# A nanobody against a Parcubacteria carbonic anhydrase

A glutamate on an accessible β-strand marked the centre of this site on a carbonic anhydrase from the Parcubacteria group. To one side lay a helix bearing a tyrosine, and to the other a patch of mixed acidic and nonpolar residues. All structures and binding effects described here were computed, and none was measured.

Target sequence: MAPEEPSSHSCQAVVLHCIDFRFKKELDTYLNQRFPKGYDLISLAGSCMGLLSDEDHRKLLLEQFQISSRLHHPKTIALVQHEDCGAYGGSGAFRTPEEELEHQGQELQKASVLLKEHFSQHQIETYFIGLSGELVSM

Starting nanobody: QVQLVESGGGLVQPGGSLRLSCVDSRSILVVYARNWYRQAPGKERELVAALIVRRRIKYADSVKGRFTISRDNAKNTVYLQMRDLKPEDTAVYYCNLLQSPKETDPPWGQGTQVTVSS

Modelled complex:
């Protein structure tokens, strides 16, 4: 009987998303479908805002991505922004839903550029999730 | 390769109604927009109606007030309800699905023929 290969201690992705509970079910459903072999999950209020607007939060998040990369070897970083995010002032901070989507898309782009500087070997996926269950690749 | 499947076309007299259906058999979860296009012989494909995330709906000026786009989530189906049909509505109607606002060339299906004539 041939010995089994040792189990891999690796996952497919590391995901940054907001703590907002309203999106958890829909996000879990997609992430399990997209990354069926597993993913690391980083929750922070405002999600990408932590990378872009606060030096201490940026350092913390970059450290988490590095720990995930070193220990679990994900090839993908996924960034998730959402509708009505309190860290951005909610949907009411925008004149229209289209402006909110555009703004969150810009945040995802900025965060992607920053992360590519530190994690040049990773694929980066960017998403927006809405209260009606919309999930959009950005 | 996955395609959305159009159905519900046919021959109808001016002033009549039809409801077109577009079925997503894979139940795609990442969606930016669901669109209906049409193409008359010798003409370019034109957007007829779009159901866009964030509760946005667009219509071509030529169909506004006569056509309605809607979706049934349970059936993964997008509808185009066409009323007060005119001869100029004669075309092959296509649906597509965009997963990103940056997507530019989704695959096209065979479409469904709508013919409006006396």
């Amino acid at each position: 009987m041939a010995p089994e290969e040792p189990s891999s201690h690796s996952c497919q992705a590391v995901v940054l998303h907001c703590i907002d509970f309203r999106f958890k079910k829909e996000l879990d459903t997609y992430l399990n479908q997209r990354f069926p072999k597993g993913y690391d999950l980083i929750s922070l209020a405002g999600s990408c805002m932590g990378l872009l607007s606060d030096e201490d939060h940026r350092k913390l998040l970059l450290e988490q991505f590095q720990i995930s990369s070193r220990l679990h070897h994900p090839k993908t970083i996924a960034l998730v922004q959402h509708e009505d995010c309190g860290a951005y002032g909610g949907s009411g901070a925008f004149r229209t839903p289209e402006e909110e989507l555009e703004h969150q898309g810009q945040e995802l782009q900025k965060a992607s550029v920053l992360l590519k500087e530190h994690f040049s070997q990773h694929q980066i996926e960017t998403y927006f999730i809405g209260l009606s269950g919309e999930l959009v690749s950005m | 390769q996955v395609q959305l499947v159009e159905s519900g076309g046919g021959l109808v007299q001016p002033g009549g109604s039809l409801r077109l259906s577009c079925v997503d058999s894979r139940s795609i979860l990442v969606v930016y927009a669901r669109n209906w296009y049409r193409q008359a012989p010798g003409k370019e494909r034109e957007l007829v109606a779009a159901l866009i995330v964030r509760r946005r709906i667009k219509y071509a000026d030529s169909v506004k007030g006569r056509f309605t786009i809607s979706r049934d989530n349970a059936k993964n189906t997008v509808y185009l309800q066409m009323r007060d049909l005119k001869p100029e509505d004669t075309a092959v109607y296509y649906c597509n699905l965009l997963q990103s606002p940056k997507e530019t060339d989704p695959p096209w299906g065979q479409g469904t023929q709508v013919t409006v004539s006396s």

Numbering runs sequentially along each chain and follows no antibody scheme. Residues belong to the nanobody unless assigned to the target. Each variant was made from, and compared with, the best design up to that point, called the parent sequence.

At the start, CDR1 and CDR3 formed backbone hydrogen bonds with the target strand spanning E134 to S137. CDR1 also leaned on target Y30, while CDR2 presented R54, R55 and R56 to the target's acidic E83, E98 and E100.

## The CDR2 arginines and CDR3

The variant combining R54L, R56S and P101S ranked far lower than the starting sequence. In the parent, R54 had formed salt bridges with target E83 and E100, R56 had paired with target E98, and P101 had rested on target M138. The variant could not be placed reliably on the target, so its contacts were unknown. Removing positive charge opposite an acidic patch was a plausible cause, but no one mutation could be blamed.

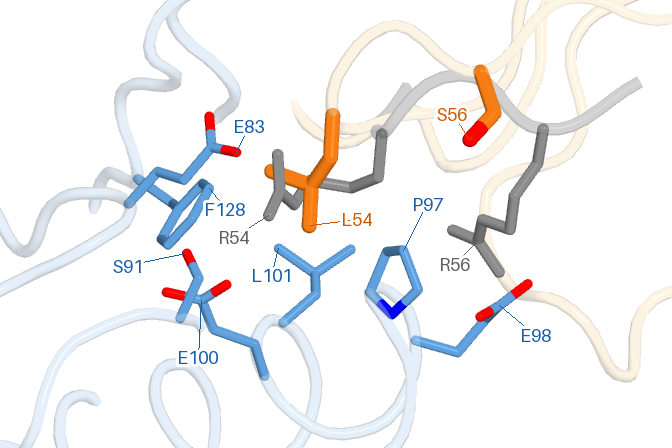
R54L and R56S are shown near target E83, E98 and E100, with old side chains in gray, new ones in orange and target residues in blue. Each close-up shows one of several predicted models, with close polar atoms joined by dashes; the text counts only contacts that most of the models share.

R55S, R56Q and S100T together brought a large predicted loss. R55 had been paired with target E83 and R56 with target E98, while S100 had hydrogen-bonded to the backbone of target S137. Again, no dependable binding mode emerged. Serine and glutamine are polar but cannot form salt bridges, which may have mattered, although the extra methyl group at position 100 could also have contributed.

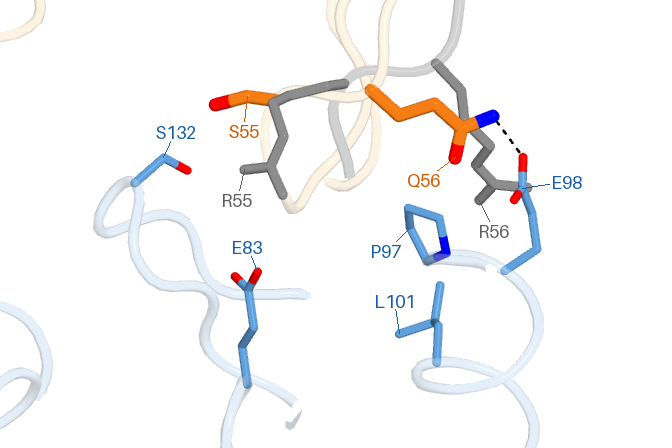
R56Q and R55S are shown with target E83, P97, E98, L101 and S132.

## CDR1 and CDR2 on either side of the strand

With L29F, V31S and Y32F, computed binding went down sharply. L29 had lain against target Y30 and Y32 against target V136, and the backbone of V31 had bonded to that of target L135. The mutations enlarged one side chain, made another small and polar, and removed a hydroxyl from the third. They may have disturbed the fit of CDR1, but the modelled complex was too uncertain to show how.

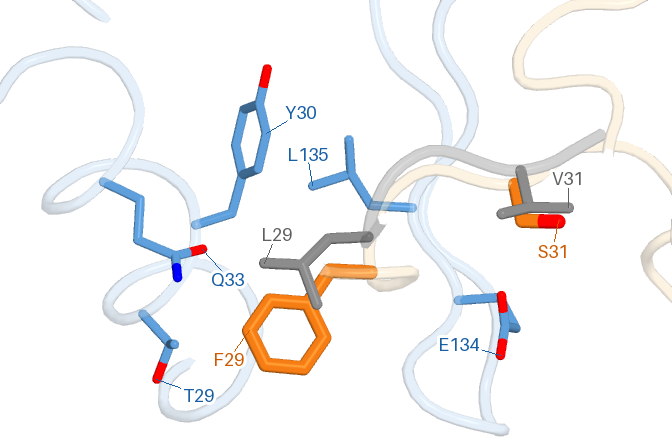
L29F and V31S are shown beside target T29, Y30, Q33, E134 and L135.

The combination of V30T, R54P and K58E was predicted to be beneficial and became the parent sequence. T30, similar in shape to valine, kept the contacts with target Y30, L135, V136 and S137 and added target Y127. P54 gave up the arginine's salt bridges but stayed against target E83 and P97. Position 58 made no lasting contact in either form.

Elsewhere, R34 and the framework residue R71 gained salt bridges to target E134, and R55 settled against target P97. Proline restricts the backbone and may have held CDR2 in a favorable shape, although its effect was not isolated. The result did show that an arginine at position 54 was dispensable in this setting.

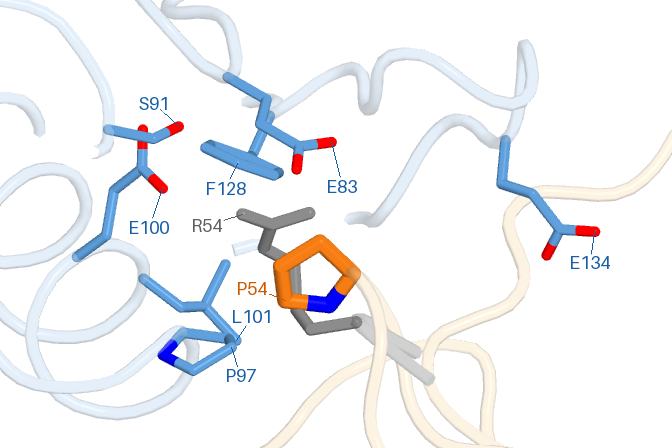
R54P is shown among target E83, P97, E100, L101 and F128.

L29G on its own ranked higher and was carried forward. In the parent, L29 now only grazed target L135, and the glycine made similarly faint contact with target Y30 and L135. Framework N73 lost a hydrogen bond to target E134, so the contacts did not explain the gain. One possibility was that glycine allowed the loop an easier backbone conformation while removing a side chain that had little left to do.

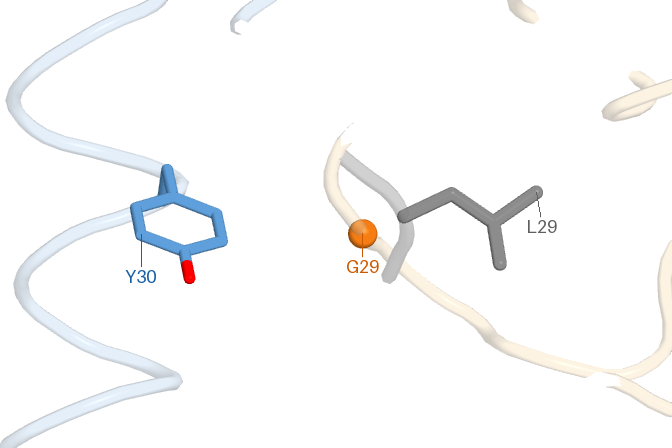
L29G is shown next to target Y30.

## The outer part of CDR3

T104E was predicted to be neutral and was not kept. Neither threonine nor glutamate engaged the target consistently. The added negative charge presumably sat too far from the acidic site to matter.

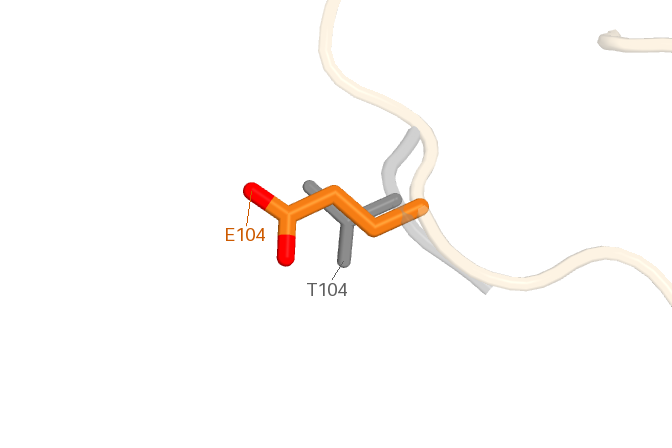
T104E is shown with no target residue near enough to be drawn.

## Target E134 and the neighbouring patch

R34L was predicted to be strongly deleterious. The arginine had formed a salt bridge with target E134, whereas the shorter, uncharged leucine found no stable partner. R71 also lost its contact with target E134 and its hydrogen bond to target S132. As a single mutation, this gave direct evidence for the value of R34 and suggested that its charge pair helped to seat the adjacent framework.

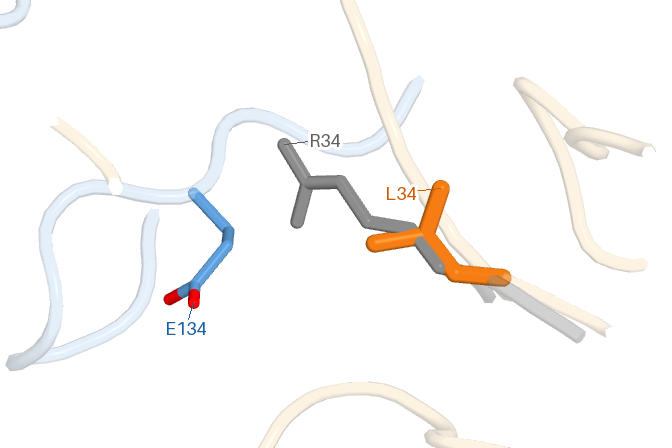
R34L is shown opposite target E134.

Under V53I, P54F and R55S, the modelled interface deteriorated severely. V53 had touched target F128, E134 and V136, but isoleucine retained only the last of these. F54 kept the proline's neighbours and also reached target L101. S55 no longer engaged the target, whereas R55 had lain against target P97 and formed salt bridges with target E83 and E100. In addition, R71 lost its bond to target S132, and P101 its contact with target V136. The extra nonpolar bulk apparently could not make up for these losses, among which the R55 salt bridges were a likely factor.

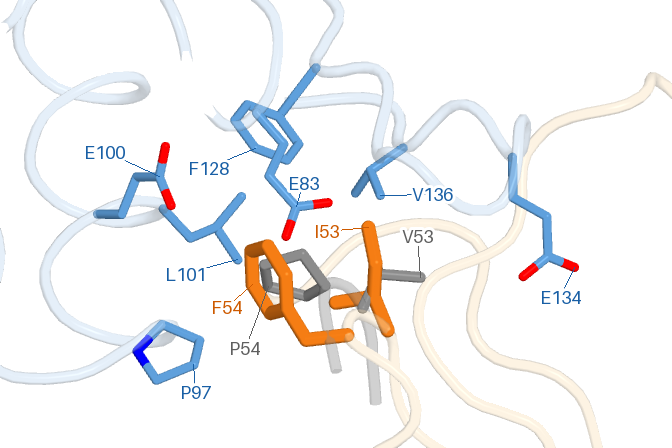
P54F and V53I are shown with target E83, P97, L101, F128 and V136.

## CDR1 at the target helix

A variant carrying T30V, A33G and P54L ranked far below the parent sequence. T30 had been nestled between target Y30, Y127 and the strand, P54 had touched target E83, P97 and F128, and A33 had made no regular contact. No trustworthy placement was obtained for comparison. Both variants with leucine at position 54 had now fared poorly, consistent with a preference for proline, but each carried other mutations too.

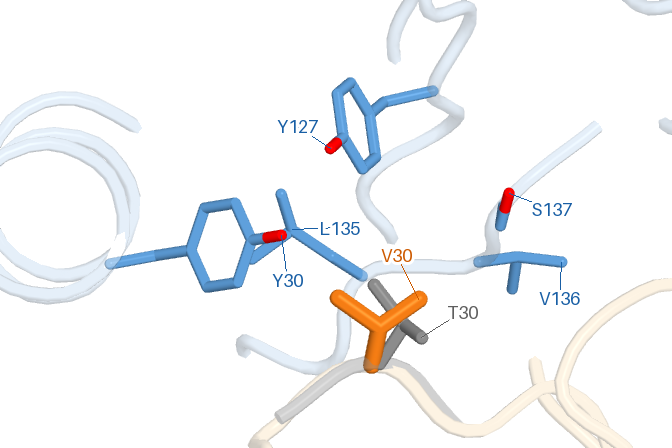
T30V is shown among target Y30, Y127, L135, V136 and S137.

I28V, A33G and I52K gave a predicted gain, and all three entered the parent sequence. V28 preserved the isoleucine's contacts with target T29, Y30 and Q33, including a hydrogen bond from its backbone to that glutamine. Positions 33 and 52 had no persistent target contact before or after, but R55 acquired a hydrogen bond to target S91.

The contacts at the mutated positions left the gain unexplained. A subtle change in loop shape, or longer-range attraction between K52 and the acidic surface, may have helped. The presence of A33G here also made it a less likely sole cause of the preceding loss.

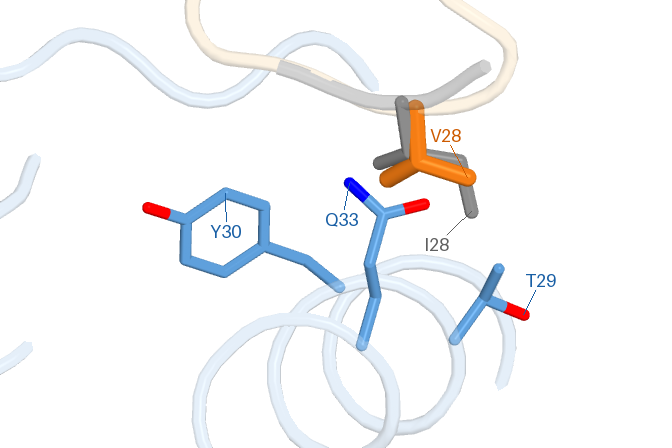
I28V is shown against target T29, Y30 and Q33.

## The rim of the acidic patch

R56T left computed binding essentially unchanged, and the parent kept its arginine. The salt bridge to target E98 gave way to a hydrogen bond from threonine, which still lay against that residue, while P54 lost contact with target L101. A neutral polar partner therefore seemed sufficient here. This suggested that the earlier losses involving R56S and R56Q owed more to the accompanying mutations than to the missing charge at position 56.

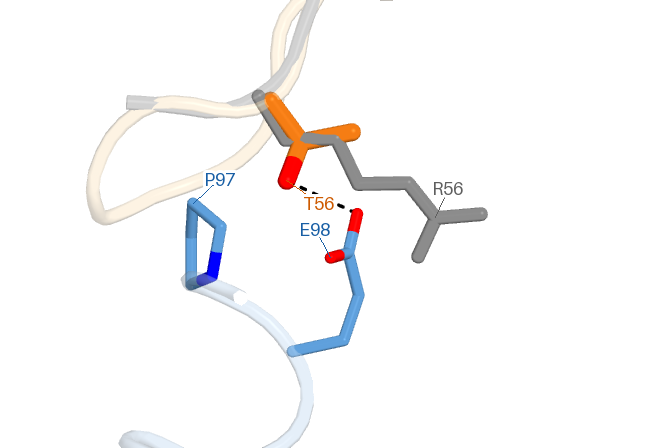
R56T is shown beside target P97 and E98.

## CDR1 along the strand and at target Q33

V31Y sent computed binding steeply down. Tyrosine maintained the backbone hydrogen bond with target L135 but lost the valine's packing against target E134. Nearby, V28 parted from target T29 and T30 from target V136. The large ring probably fitted poorly and loosened the surrounding loop, so preserving the backbone bond was not enough.

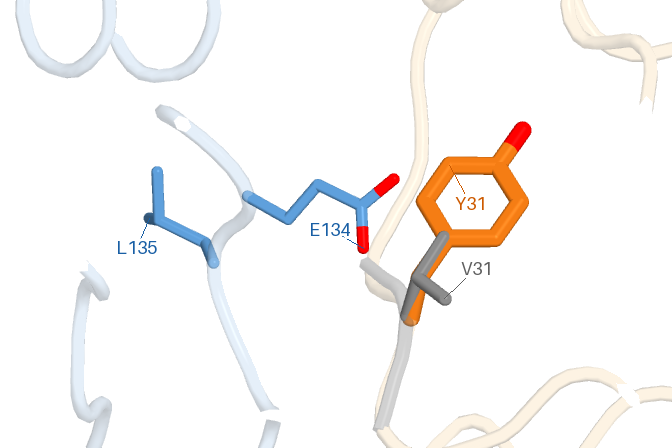
V31Y is shown with target E134 and L135.

The S27R variant ranked about level with the parent sequence and was not adopted. Serine had hydrogen-bonded to target Q33, which the arginine only brushed. That bond appeared to contribute little, as is common at the edge of an interface, where water can take its place.

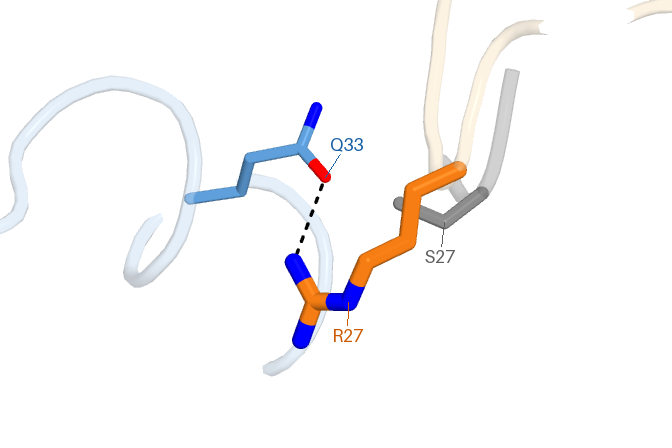
S27R is shown near target Q33.

S27T was predicted to be neutral as well, so serine stayed. Threonine also carries a hydroxyl and retained the hydrogen bond to target Q33. With similar outcomes whether the bond was kept or lost, position 27 looked tolerant.

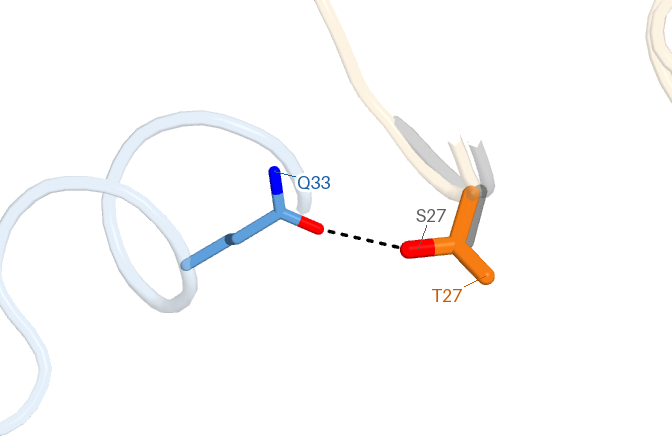
S27T is shown alongside target Q33.

V31E produced a large predicted loss. The nanobody shifted on the target, and the backbone bond with target L135 dwindled to a glancing contact. The R34 salt bridge to target E134 disappeared, as did the S27 bond to target Q33 and the T30 contact with target V136. Because valine had sat against target E134, repulsion between glutamates was a reasonable inference. Charge could not account for V31Y, however, and the broader reading was that this position needed a compact, nonpolar residue suited to strand pairing. The earlier variant containing V31S fitted that view.

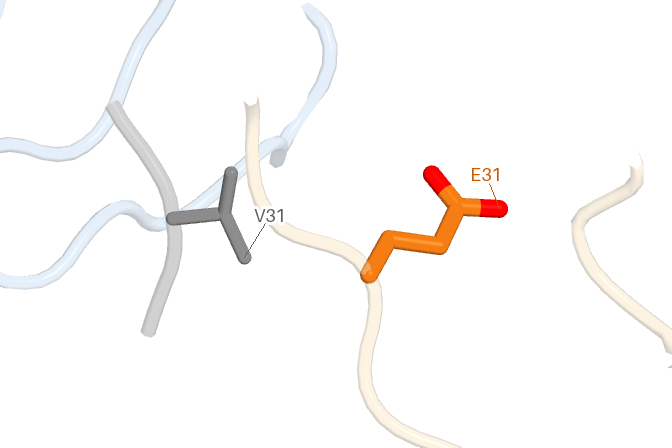
V31E is shown with the parent nanobody overlaid on the variant's pose and no target residue close enough to be drawn.

## R55 and the surrounding loops

Y32S, R55T and P101V were together predicted to be highly deleterious. Y32 had spanned target L101 and V136, whereas serine scarcely reached the latter. T55 only skimmed target P97, losing the arginine's salt bridges to target E83 and E100 and its bond to target S91. V101 kept target M138 but lost target V136. V53 and P54 also drew away from target F128, and P54 from target E83. The shorter side chains seemed to leave this side of the interface underfilled, though their separate effects were unknown.

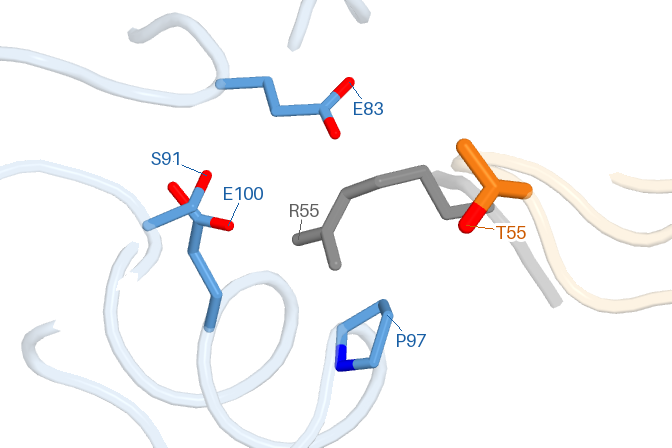
R55T is shown with target E83, S91, P97 and E100.

With V28L, Y32F and R55Y, the design ranked much lower. Its position on the target was too uncertain to reveal what became of the V28 contacts with the target helix or the Y32 contacts with target L101 and V136. The first two mutations were chemically modest, while tyrosine at position 55 removed a charge facing target E83 and E100. That made R55Y a natural suspect, but Y32F had also appeared in an earlier large loss and could not be cleared.

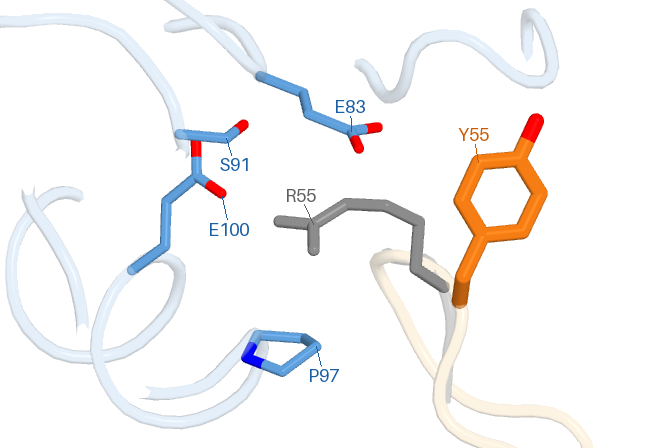
R55Y is shown near target E83, S91, P97 and E100, with the variant superimposed on the parent's pose.

R34K, R55Q and K102M lowered computed binding greatly, leaving the parent sequence in place. R34 had paired with target E134, R55 with target E83 and E100, and K102 had hydrogen-bonded to the backbone of target M138. The variant yielded no convincing arrangement of the complex. Lysine retains arginine's charge without its broad hydrogen-bonding group, and the other two mutations each removed a charge. Whether lysine alone could serve at position 34 remained open.

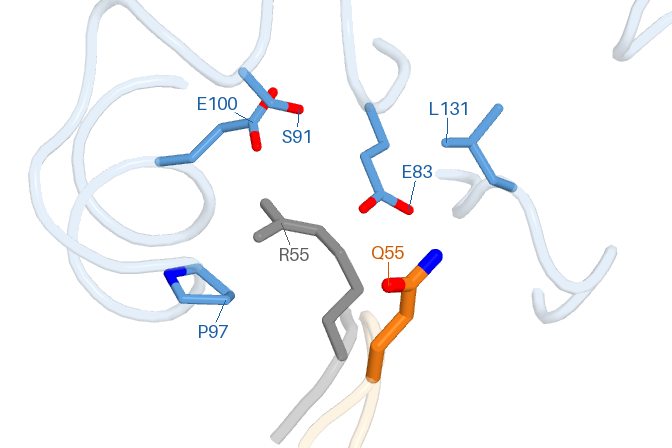
R55Q is shown among target E83, S91, P97, E100 and L131.

## The whole interface

The best design carried I28V, L29G, V30T, A33G, I52K, R54P and K58E. It ranked far higher than the starting nanobody, and its interface was predicted with confidence.

Final nanobody: QVQLVESGGGLVQPGGSLRLSCVDSRSVGTVYGRNWYRQAPGKERELVAALKVPRRIEYADSVKGRFTISRDNAKNTVYLQMRDLKPEDTAVYYCNLLQSPKETDPPWGQGTQVTVSS

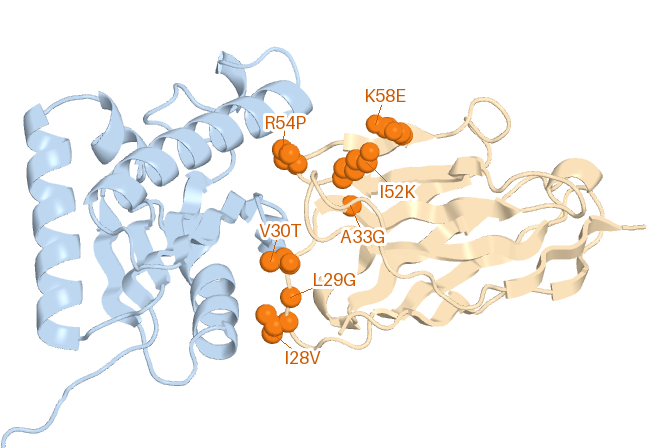
The whole final complex is shown with the target in pale blue, the nanobody in pale orange and the side chains that differ from the start as orange spheres.

The predictions favored a binder that paired with the target strand and placed arginines opposite the nearby glutamates. V31 and Q99 supplied backbone bonds to target L135 and S137, respectively. The firmest evidence, from single mutations, supported a compact nonpolar residue at position 31 and an arginine at position 34 facing target E134, which R71 also engaged. Arginine appeared to be preferred at position 55 too, between target E83 and E100. Every variant that replaced it ranked far lower, although none changed it alone.

Around these positions, the favored design used modestly sized side chains for close packing: V28 and T30 at the target helix, V53 and P54 at target F128, and P101 at target V136 and M138. The ring of Y32 covered target L101 and V136, and glycine was preferred to leucine at position 29. Positions 27, 56 and 104 accepted the polar or charged substitutions tried, with no predicted benefit.

The predictions argued against bulk or negative charge at position 31, against removing the positive charge at 34 or 55, and, more tentatively, against replacing P54 with a large hydrophobic residue.